A Minibinder Against a Putative Transcriptional Regulator, Change by Change

The target was a putative transcriptional regulator, and the sequence shown may be only one domain of it.

Target sequence: MKKRASDSTGLGVLMVDVKQAAAMCNIGVSTVWKLVKNGKFPKPIAFTPKCVRWKRSDIVEWVKTLSTNDTSAA

Starting minibinder: SLSEREKRLLDRALDIMIEYADSQDAKGLIRSLKRYKRKVKSKRVRRIINILINFLENVDSDDPVNEAIGLYLPIMAAQ

A model of the two together, with the target as the first chain:
């Protein structure tokens, strides 16, 4: 059975799903996928075909690399 | 390996899936993928689309669309 860790704030977990990743960045889930597709978001880790996650720390570090008016440089 | 045209065809399939990422409408996504598949002549691309449709039809998940995208993106990145 799958787990729905995305129903809460996601605080305290080390691995996040796409819904939690989107919430951490305050953007839409479809936006996260578009960024991944274009190589502008951290690559996820596939534990199993149904269990694709990001390290929380990778998302935090990615946000630190963003800058005002320079986000188009990828 | 996939040809550049086949990569573009699969990229378009991914765009279709991403359109459903916020709605959780797996049935709608299945219909859209079947409609798209009819336009695709590449046997390899049609086979990959069939794998995605079969996954969506059989997965026991509260979020099948995002699981399908998550499965698909690493495959595309390896191309």
């Amino acid at each position: 059975m799958k787990k729905r860790a995305s129903d809460s704030t996601g605080l305290g977990v080390l691995m996040v799903d796409v819904k939690q990743a989107a919430a951490m960045c305050n953007i839409g889930v479809s936006t996260v996928w578009k960024l991944v597709k274009n190589g502008k978001f951290p690559k996820p880790i596939a534990f199993t075909p149904k269990c694709v996650r990001w390290k929380r720390s990778d998302i935090v570090e990615w946000v630190k690399t963003l800058s005002t008016n320079d986000t188009s440089a990828a | 390996s996939l040809s550049e045209r086949e990569k573009r065809l699969l990229d378009r399939a991914l765009d279709i899936m991403i359109e459903y990422a916020d709605s959780q409408d797996a049935k709608g996504l299945i219909r859209s993928l079947k409609r798209y598949k009819r336009k695709v002549k590449s046997k390899r691309v049609r086979r990959i689309i069939n794998i995605l449709i079969n996954f969506l039809e059989n997965v026991d998940s509260d979020d099948p669309v995002n699981e399908a995208i998550g499965l698909y993106l690493p495959i595309m990145a390896a191309q």

Every structure and every verdict on binding below was computed, and none has been tested at the bench.

The first mutant, I18V + E67S, came out behind the starting design in the prediction. Ile18 sat on the binder's first helix, where it packed against the target's Ser30, Trp33 and Lys34, and Val18 kept all three contacts. Glu67, on the fourth helix, made only slight contact with the target's Pro49 and Lys50, and Ser67 did no more. Valine is a little smaller than isoleucine, which may have thinned the packing, but the contacts alone did not account for the loss. The starting design remained the one to build on.

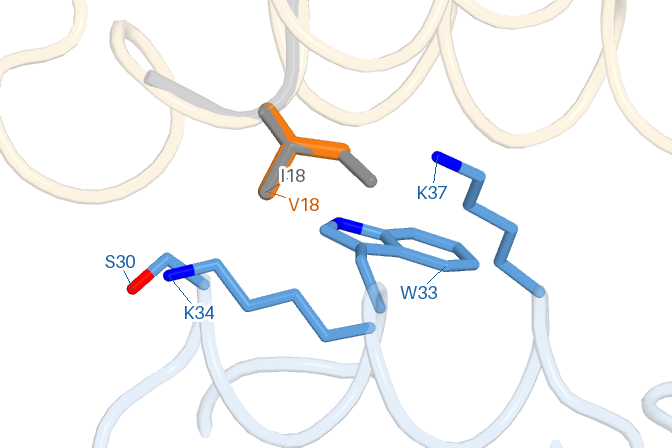
I18V in close-up, with the old side chain in gray, the new one in orange and the target's Ser30, Trp33, Lys34 and Lys37 in blue. Throughout, dashed lines are the polar contacts of just the one model drawn; the description keeps to bonds found in a majority of the models.

The next mutant paired I18V with a different change at 67, E67H, and its predicted binding was about level with the starting design. Val18 again touched the target's Ser30, Trp33 and Lys34. His67 did more than Glu67 had: it packed against the target's Lys50 and its side chain hydrogen-bonded to that residue's backbone. The backbone of the binder's Asp60 also gained a hydrogen bond to Lys50. The new contacts may have offset a cost from valine, though this pair could not show that by itself. Nothing was carried forward.

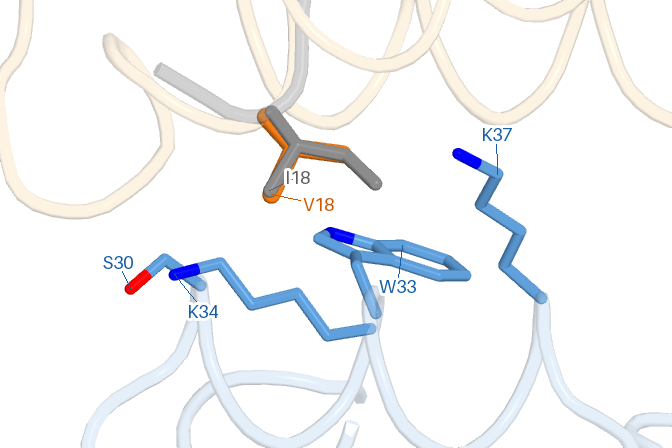
I18V in the mutant that also carried E67H, beside the target's Ser30, Trp33, Lys34 and Lys37.

D22W + I69S was predicted to bind far more weakly than the starting design. On the first helix, the side chain of Asp22 had hydrogen-bonded to the backbone of the target's Val29 and Ser30, and to the Ser30 side chain. On the fourth helix, Ile69 had packed against the target's Trp33. The model could not place either replacement with confidence. Tryptophan cannot stand in for an acid's hydrogen bonding, and serine offers little nonpolar surface, so either change could have done harm. The starting design stayed in place.

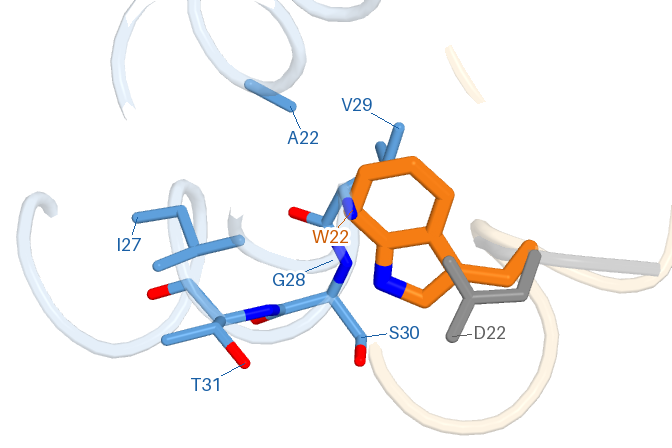
D22W laid onto the earlier design's pose, near the target's Val29 and Ser30.

D22M, tried alone, underperformed the starting design in silico. Met22 packed against the target's Val29, but the hydrogen bonds that Asp22 had made to Val29 and Ser30 were gone. Methionine's side chain is nonpolar, so a likely reason is that the new packing did not make up for the lost polar contacts. Asp22 was kept.

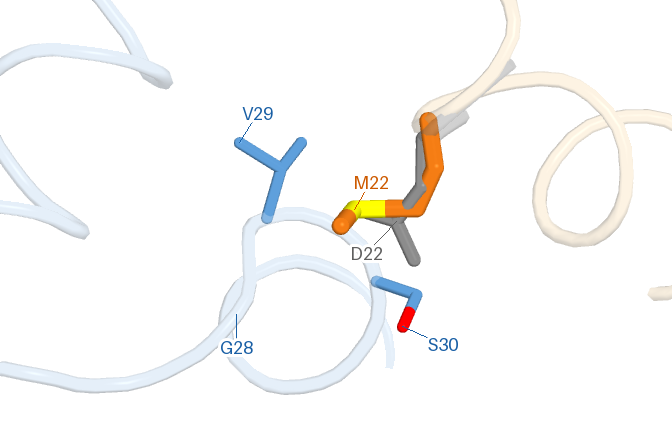
D22M in close-up, with the target's Gly28, Val29 and Ser30.

I18L + I69F fell far behind the starting design in the prediction. Leu18 still packed against the target's Trp33 and Lys34, but it touched Lys37 in place of Ser30. Phe69 stayed against Trp33, as Ile69 had. Elsewhere, the binder's Asp22 lost its hydrogen bond to the backbone of Val29. Leucine is the same size as isoleucine but branches differently, which may have mattered at position 18. With two changes made together, the blame could not be divided, and neither was kept.

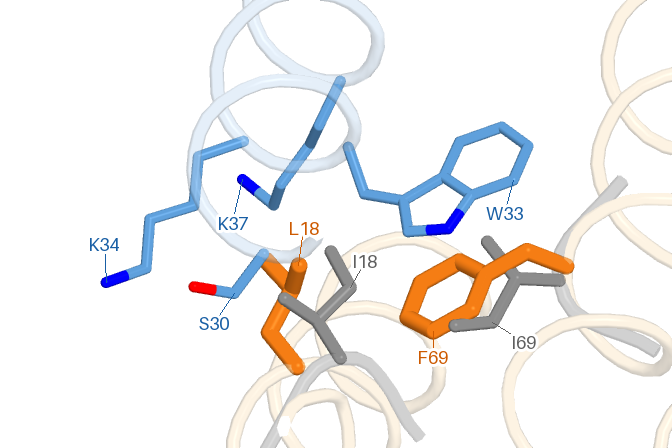
I18L and I69F in close-up, with the target's Ser30, Trp33, Lys34 and Lys37.

I18R + D60N was also predicted to be much weaker than the starting design. Ile18 had filled a nonpolar role next to two target lysines, Lys34 and Lys37, while Asp60, in a loop, had made no steady contact. Neither Arg18 nor Asn60 could be placed reliably. Arginine's positive charge probably sat poorly near those lysines, although D60N was never separated from it here. The best design so far was still the starting one.

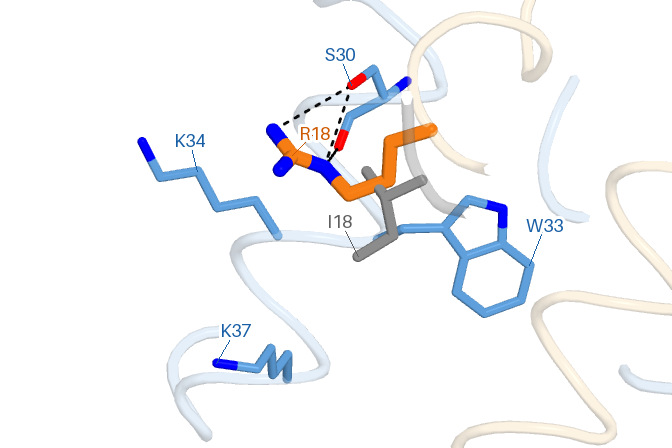
I18R in close-up, with the target's Ser30, Trp33, Lys34 and Lys37.

I18Y, a single change, gave predicted binding far weaker than the starting design's. The contacts of Ile18 with the target's Ser30, Trp33 and Lys34 gave way to a tyrosine whose position the model left uncertain. Tyrosine is bulkier than isoleucine and carries a polar hydroxyl, so it may simply have been a poor fit for this spot. Ile18 stayed.

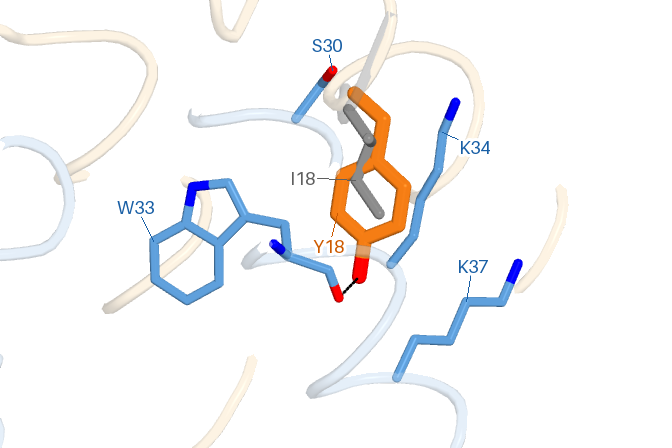
I18Y in close-up, with the target's Ser30, Trp33, Lys34 and Lys37.

I18F + S61A badly underperformed the starting design in silico. Phe18 packed against the target's Trp33, Lys34 and Lys37, but no longer against Ser30. The binder's Asp22 lost its hydrogen bond to the Ser30 backbone. Position 61, in a loop, made no steady contact either before or after. Phenylalanine's extra bulk may have disturbed the neighboring contacts, though S61A was not tested apart from it. Neither change was carried forward.

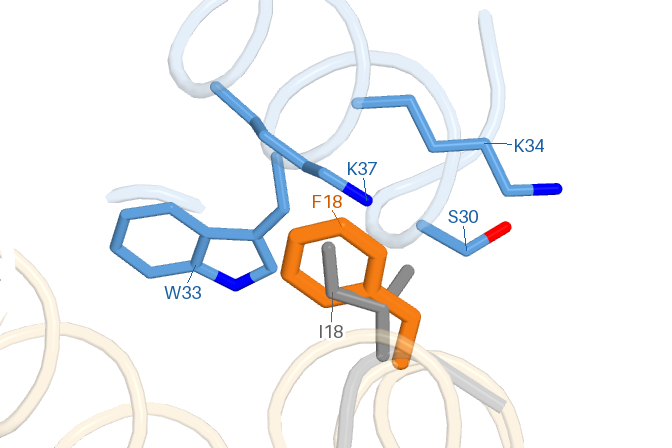
I18F in close-up, with the target's Ser30, Trp33, Lys34 and Lys37.

E67H on its own came out ahead of the starting design in the prediction. Glu67 had made only slight contact with the target's Pro49 and Lys50. His67 packed against Lys50 and hydrogen-bonded to its backbone through the side chain. The backbone of the binder's Asp60 gained a hydrogen bond to Lys50 as well, and Phe55, on the third helix, shifted its packing from Lys50 to Pro49. The fuller contact at Lys50 probably helped. This mutant became the best design so far, and His67 was carried forward.

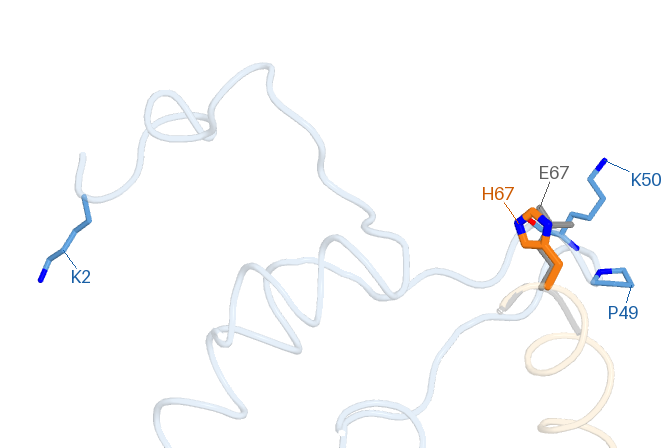
E67H in close-up, with the target's Lys2, Pro49 and Lys50.

R12E + D63S outperformed the best design so far in silico. Position 12, on the first helix, made no steady contact with the target as either arginine or glutamate. In a loop, Asp63 had packed against the target's Lys19 and formed a salt bridge with it, while Ser63 made only glancing contact. Losing a salt bridge would not be expected to help, so the contacts did not explain the gain, and neither change could be credited alone. Both were carried forward in the new best design.

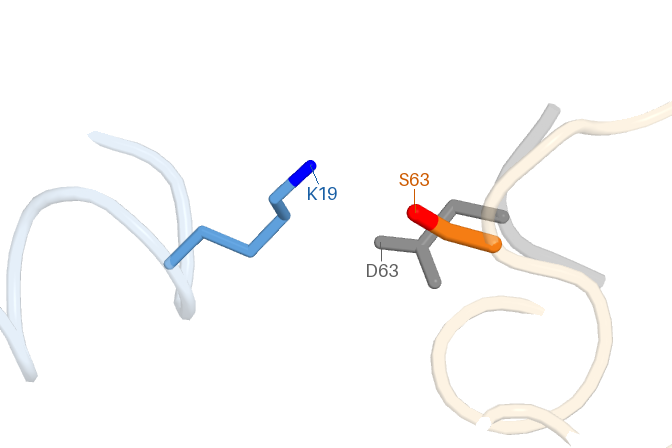
D63S in close-up, with the target's Lys19.

I69W left predicted binding essentially unchanged from the best design so far. Trp69 packed against the target's Trp33, as Ile69 had. Around it, the binder's Asp11 gained packing on Lys37, His67 on Pro49 and Pro74 on Ala46, while Asp22 lost its hydrogen bond to the Val29 backbone. Both side chains offer nonpolar surface to Trp33, which may be why the swap was tolerated. The best design so far kept Ile69.

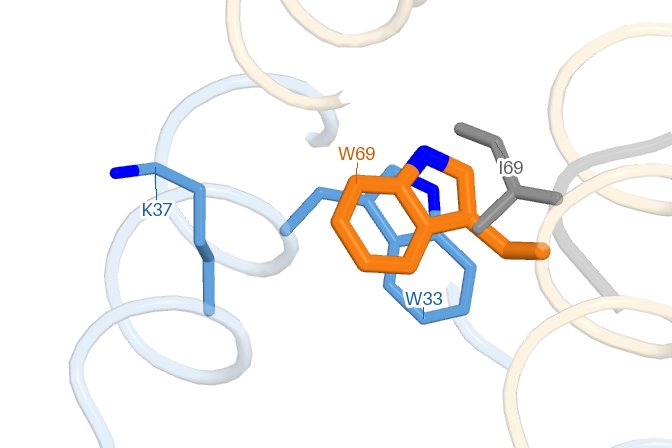
I69W in close-up, with the target's Trp33 and Lys37.

H67Y gave weaker predicted binding than the best design so far. His67 packed against the target's Lys50, and Tyr67 packed there too. Both are aromatic, and the listed contacts gave no clear reason for the difference. His67 was kept.

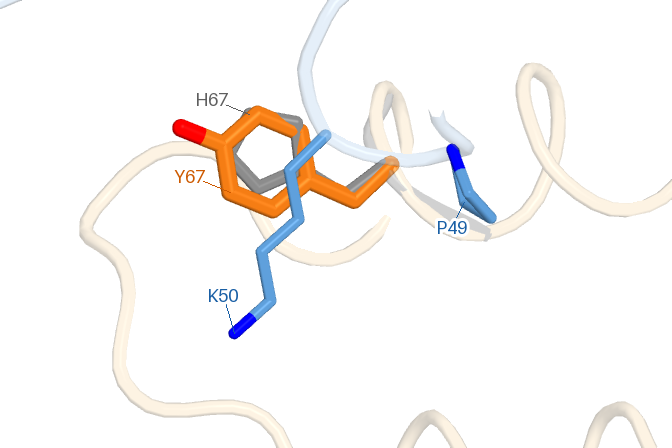
H67Y in close-up, with the target's Pro49 and Lys50.

S63D + H67E, which put the starting residues back at both positions, fell far behind the best design so far in the prediction. Asp63 recovered its packing and salt bridge with the target's Lys19, and the binder's Leu73 gained packing on Val36. Glu67, however, made only slight contact with Pro49 and Lys50, where His67 had packed against Lys50. The lost packing at Lys50 may have contributed, but the pair did not show which change cost more. Ser63 and His67 both stayed.

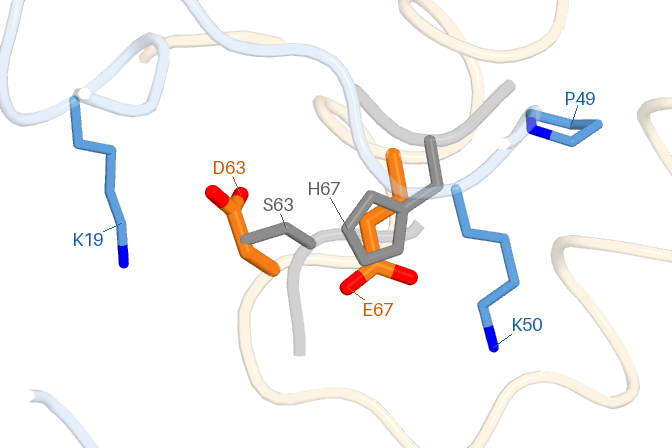
H67E and S63D in close-up, with the target's Lys19, Pro49 and Lys50.

P74V was predicted to bind more strongly than the best design so far. Pro74, on the fourth helix, had made only slight contact with the target's Ala46. Val74 packed against Thr48 and Pro49 instead. Valine's nonpolar side chain suits such packing, and the added contact is a plausible source of the gain. This mutant became the best design so far, with Val74 carried forward.

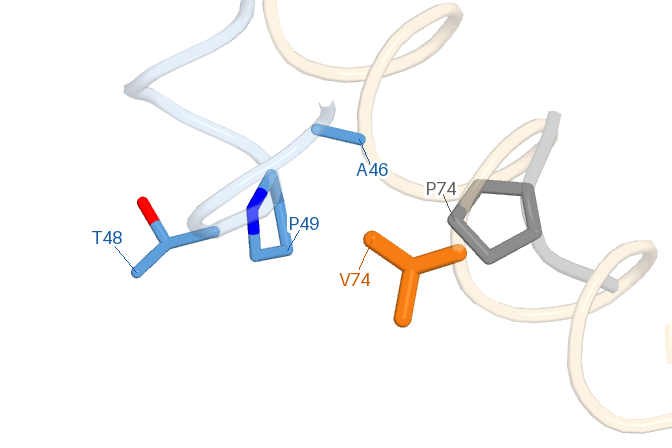
P74V in close-up, with the target's Ala46, Thr48 and Pro49.

D60Y made no clear difference to predicted binding. The contact at this loop position was a hydrogen bond from the binder's backbone to the target's Lys50, and it was present with either residue. Because the side chain took no part in that bond, it makes sense that changing it mattered little. Asp60 remained.

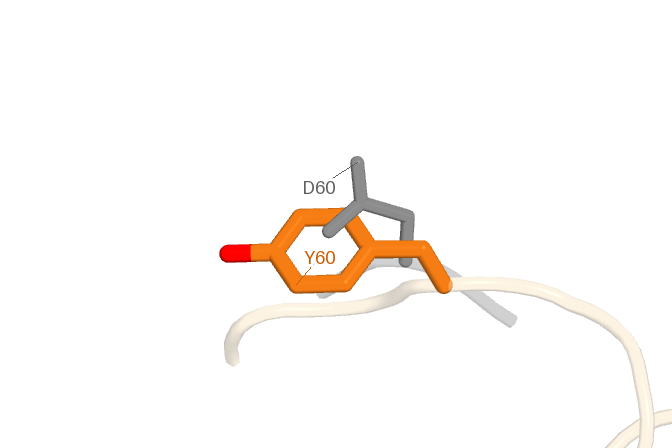
D60Y in close-up, with no target residue near enough to be drawn.

L14V came out far behind the best design so far. Leu14, on the first helix, packed against the target's Lys37, and so did Val14. Other contacts moved, however. The binder's Ile18 lost its packing on Lys37, Asp22 its packing on Ser30, and the backbone of Asp60 its hydrogen bond to Lys50. In return, Phe55 packed on Lys50, His67 hydrogen-bonded to the Lys50 backbone, and Leu73 packed on Lys37. Valine's shorter side chain may have supported this part of the interface less well. Leu14 was retained.

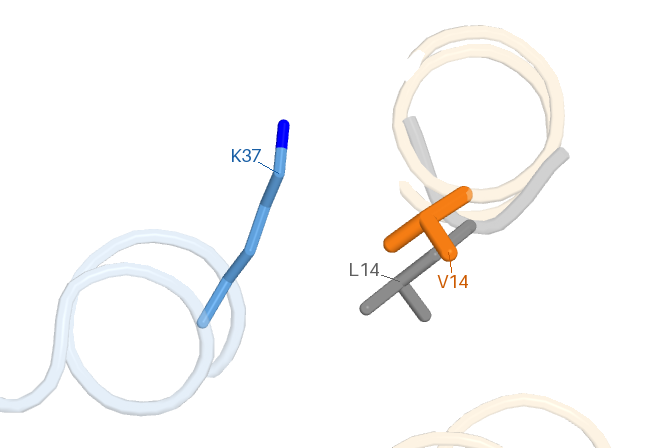
L14V in close-up, with the target's Lys37.

D22E + F55I greatly underperformed the best design so far in silico. Glu22 still hydrogen-bonded to the backbone of the target's Val29 and Ser30, but lost the bond to the Ser30 side chain and the packing against that residue. Ile55 had no steady contact, whereas Phe55 had packed against Pro49. Val74 also moved off Pro49 and onto Ala46. Glutamate is longer than aspartate and isoleucine lacks an aromatic ring, so both changes were suspects and neither could be singled out. The best design so far stood.

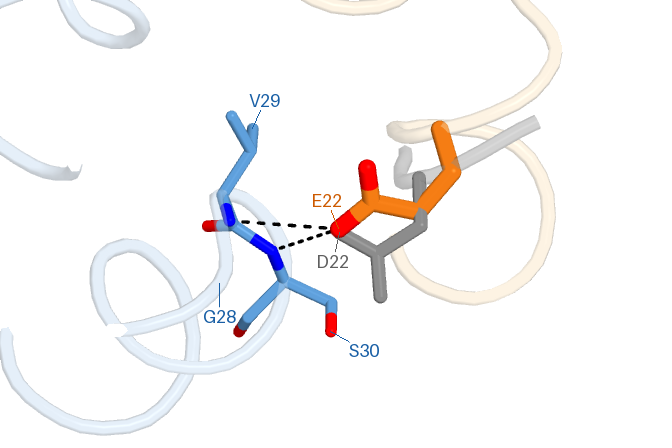
D22E in close-up, with the target's Gly28, Val29 and Ser30.

L71M performed about as well in the prediction as the best design so far. Leu71, on the fourth helix, packed against the target's Pro49, and Met71 did the same. Both side chains are nonpolar and similar in size, which fits the even result. Leu71 was kept.

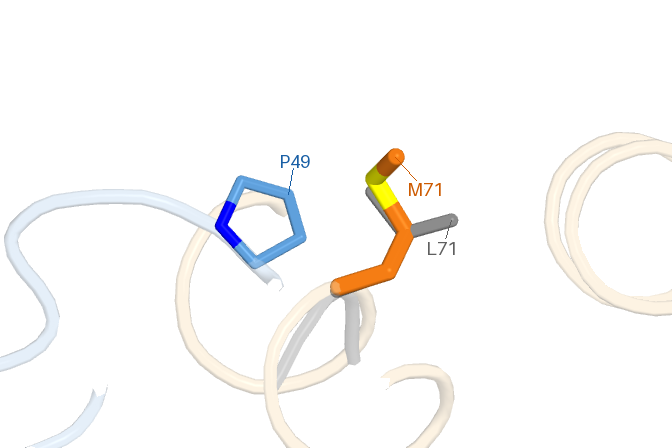
L71M in close-up, with the target's Pro49.

L14M likewise left predicted binding about where it was. Met14 packed against the target's Lys37, just as Leu14 had. Methionine is longer than valine and closer to leucine in size, which may be why it was tolerated here when valine was not. Leu14 stayed in the design.

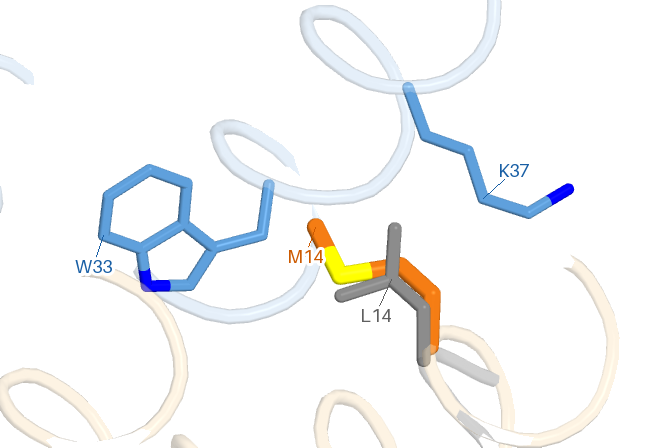
L14M in close-up, with the target's Trp33 and Lys37.

The overall best was therefore the mutant that added P74V to E67H, R12E and D63S. Its predicted binding was far stronger than the starting design's.

Final design: SLSEREKRLLDEALDIMIEYADSQDAKGLIRSLKRYKRKVKSKRVRRIINILINFLENVDSDSPVNHAIGLYLVIMAAQ

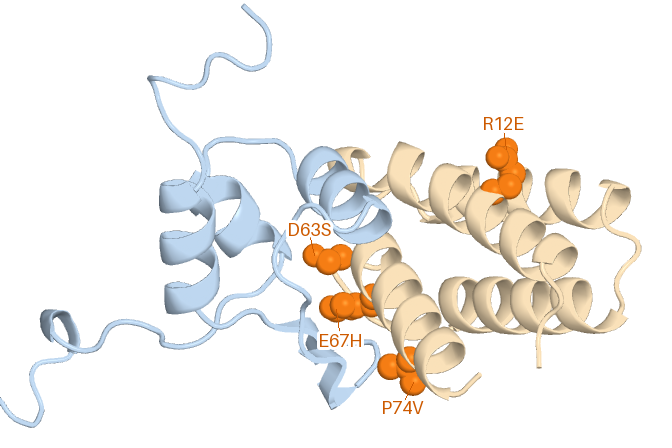
The whole final complex, with the target in pale blue, the binder in pale orange and the side chains that differ from the start as orange spheres.

The predictions favor a binder whose first helix brings both acids and nonpolar side chains to the target. Asp11 and Asp15 formed salt bridges with the target's Lys37, though neither was varied. Position 14 favored a longer nonpolar side chain, leucine or methionine, over valine. Position 18 favored isoleucine beside Ser30, Trp33, Lys34 and Lys37. Tyrosine alone was far weaker there, and mutants with leucine, phenylalanine or arginine also fell far behind, though each carried a second change. Valine looked mildly unfavorable, since E67H gained alone but not alongside I18V. Position 22 favored aspartate, which hydrogen-bonded with Val29 and Ser30. Methionine lost those bonds, and tryptophan and glutamate fared badly in pairs.

On the fourth helix, the predictions favor nonpolar side chains at 69, 71 and 74. Isoleucine and tryptophan were equivalent against Trp33 at 69, leucine and methionine were equivalent against Pro49 at 71, and valine was better than proline at 74. Histidine was the best choice tried at 67, beside Lys50, ahead of glutamate and tyrosine. Asn66, which hydrogen-bonded to Trp33, and Leu73, which packed on Trp33 and Val52, were never varied, so keeping them is the cautious choice.

Some lessons stay open. Phe55 packed on Pro49, but its replacement was tested only together with D22E. The benefit of R12E + D63S cannot be assigned to either change, so a salt bridge to Lys19 should not be assumed to help. What the predictions warn against most clearly is giving up the polar contacts of Asp22, shortening Leu14, or putting tyrosine in place of Ile18.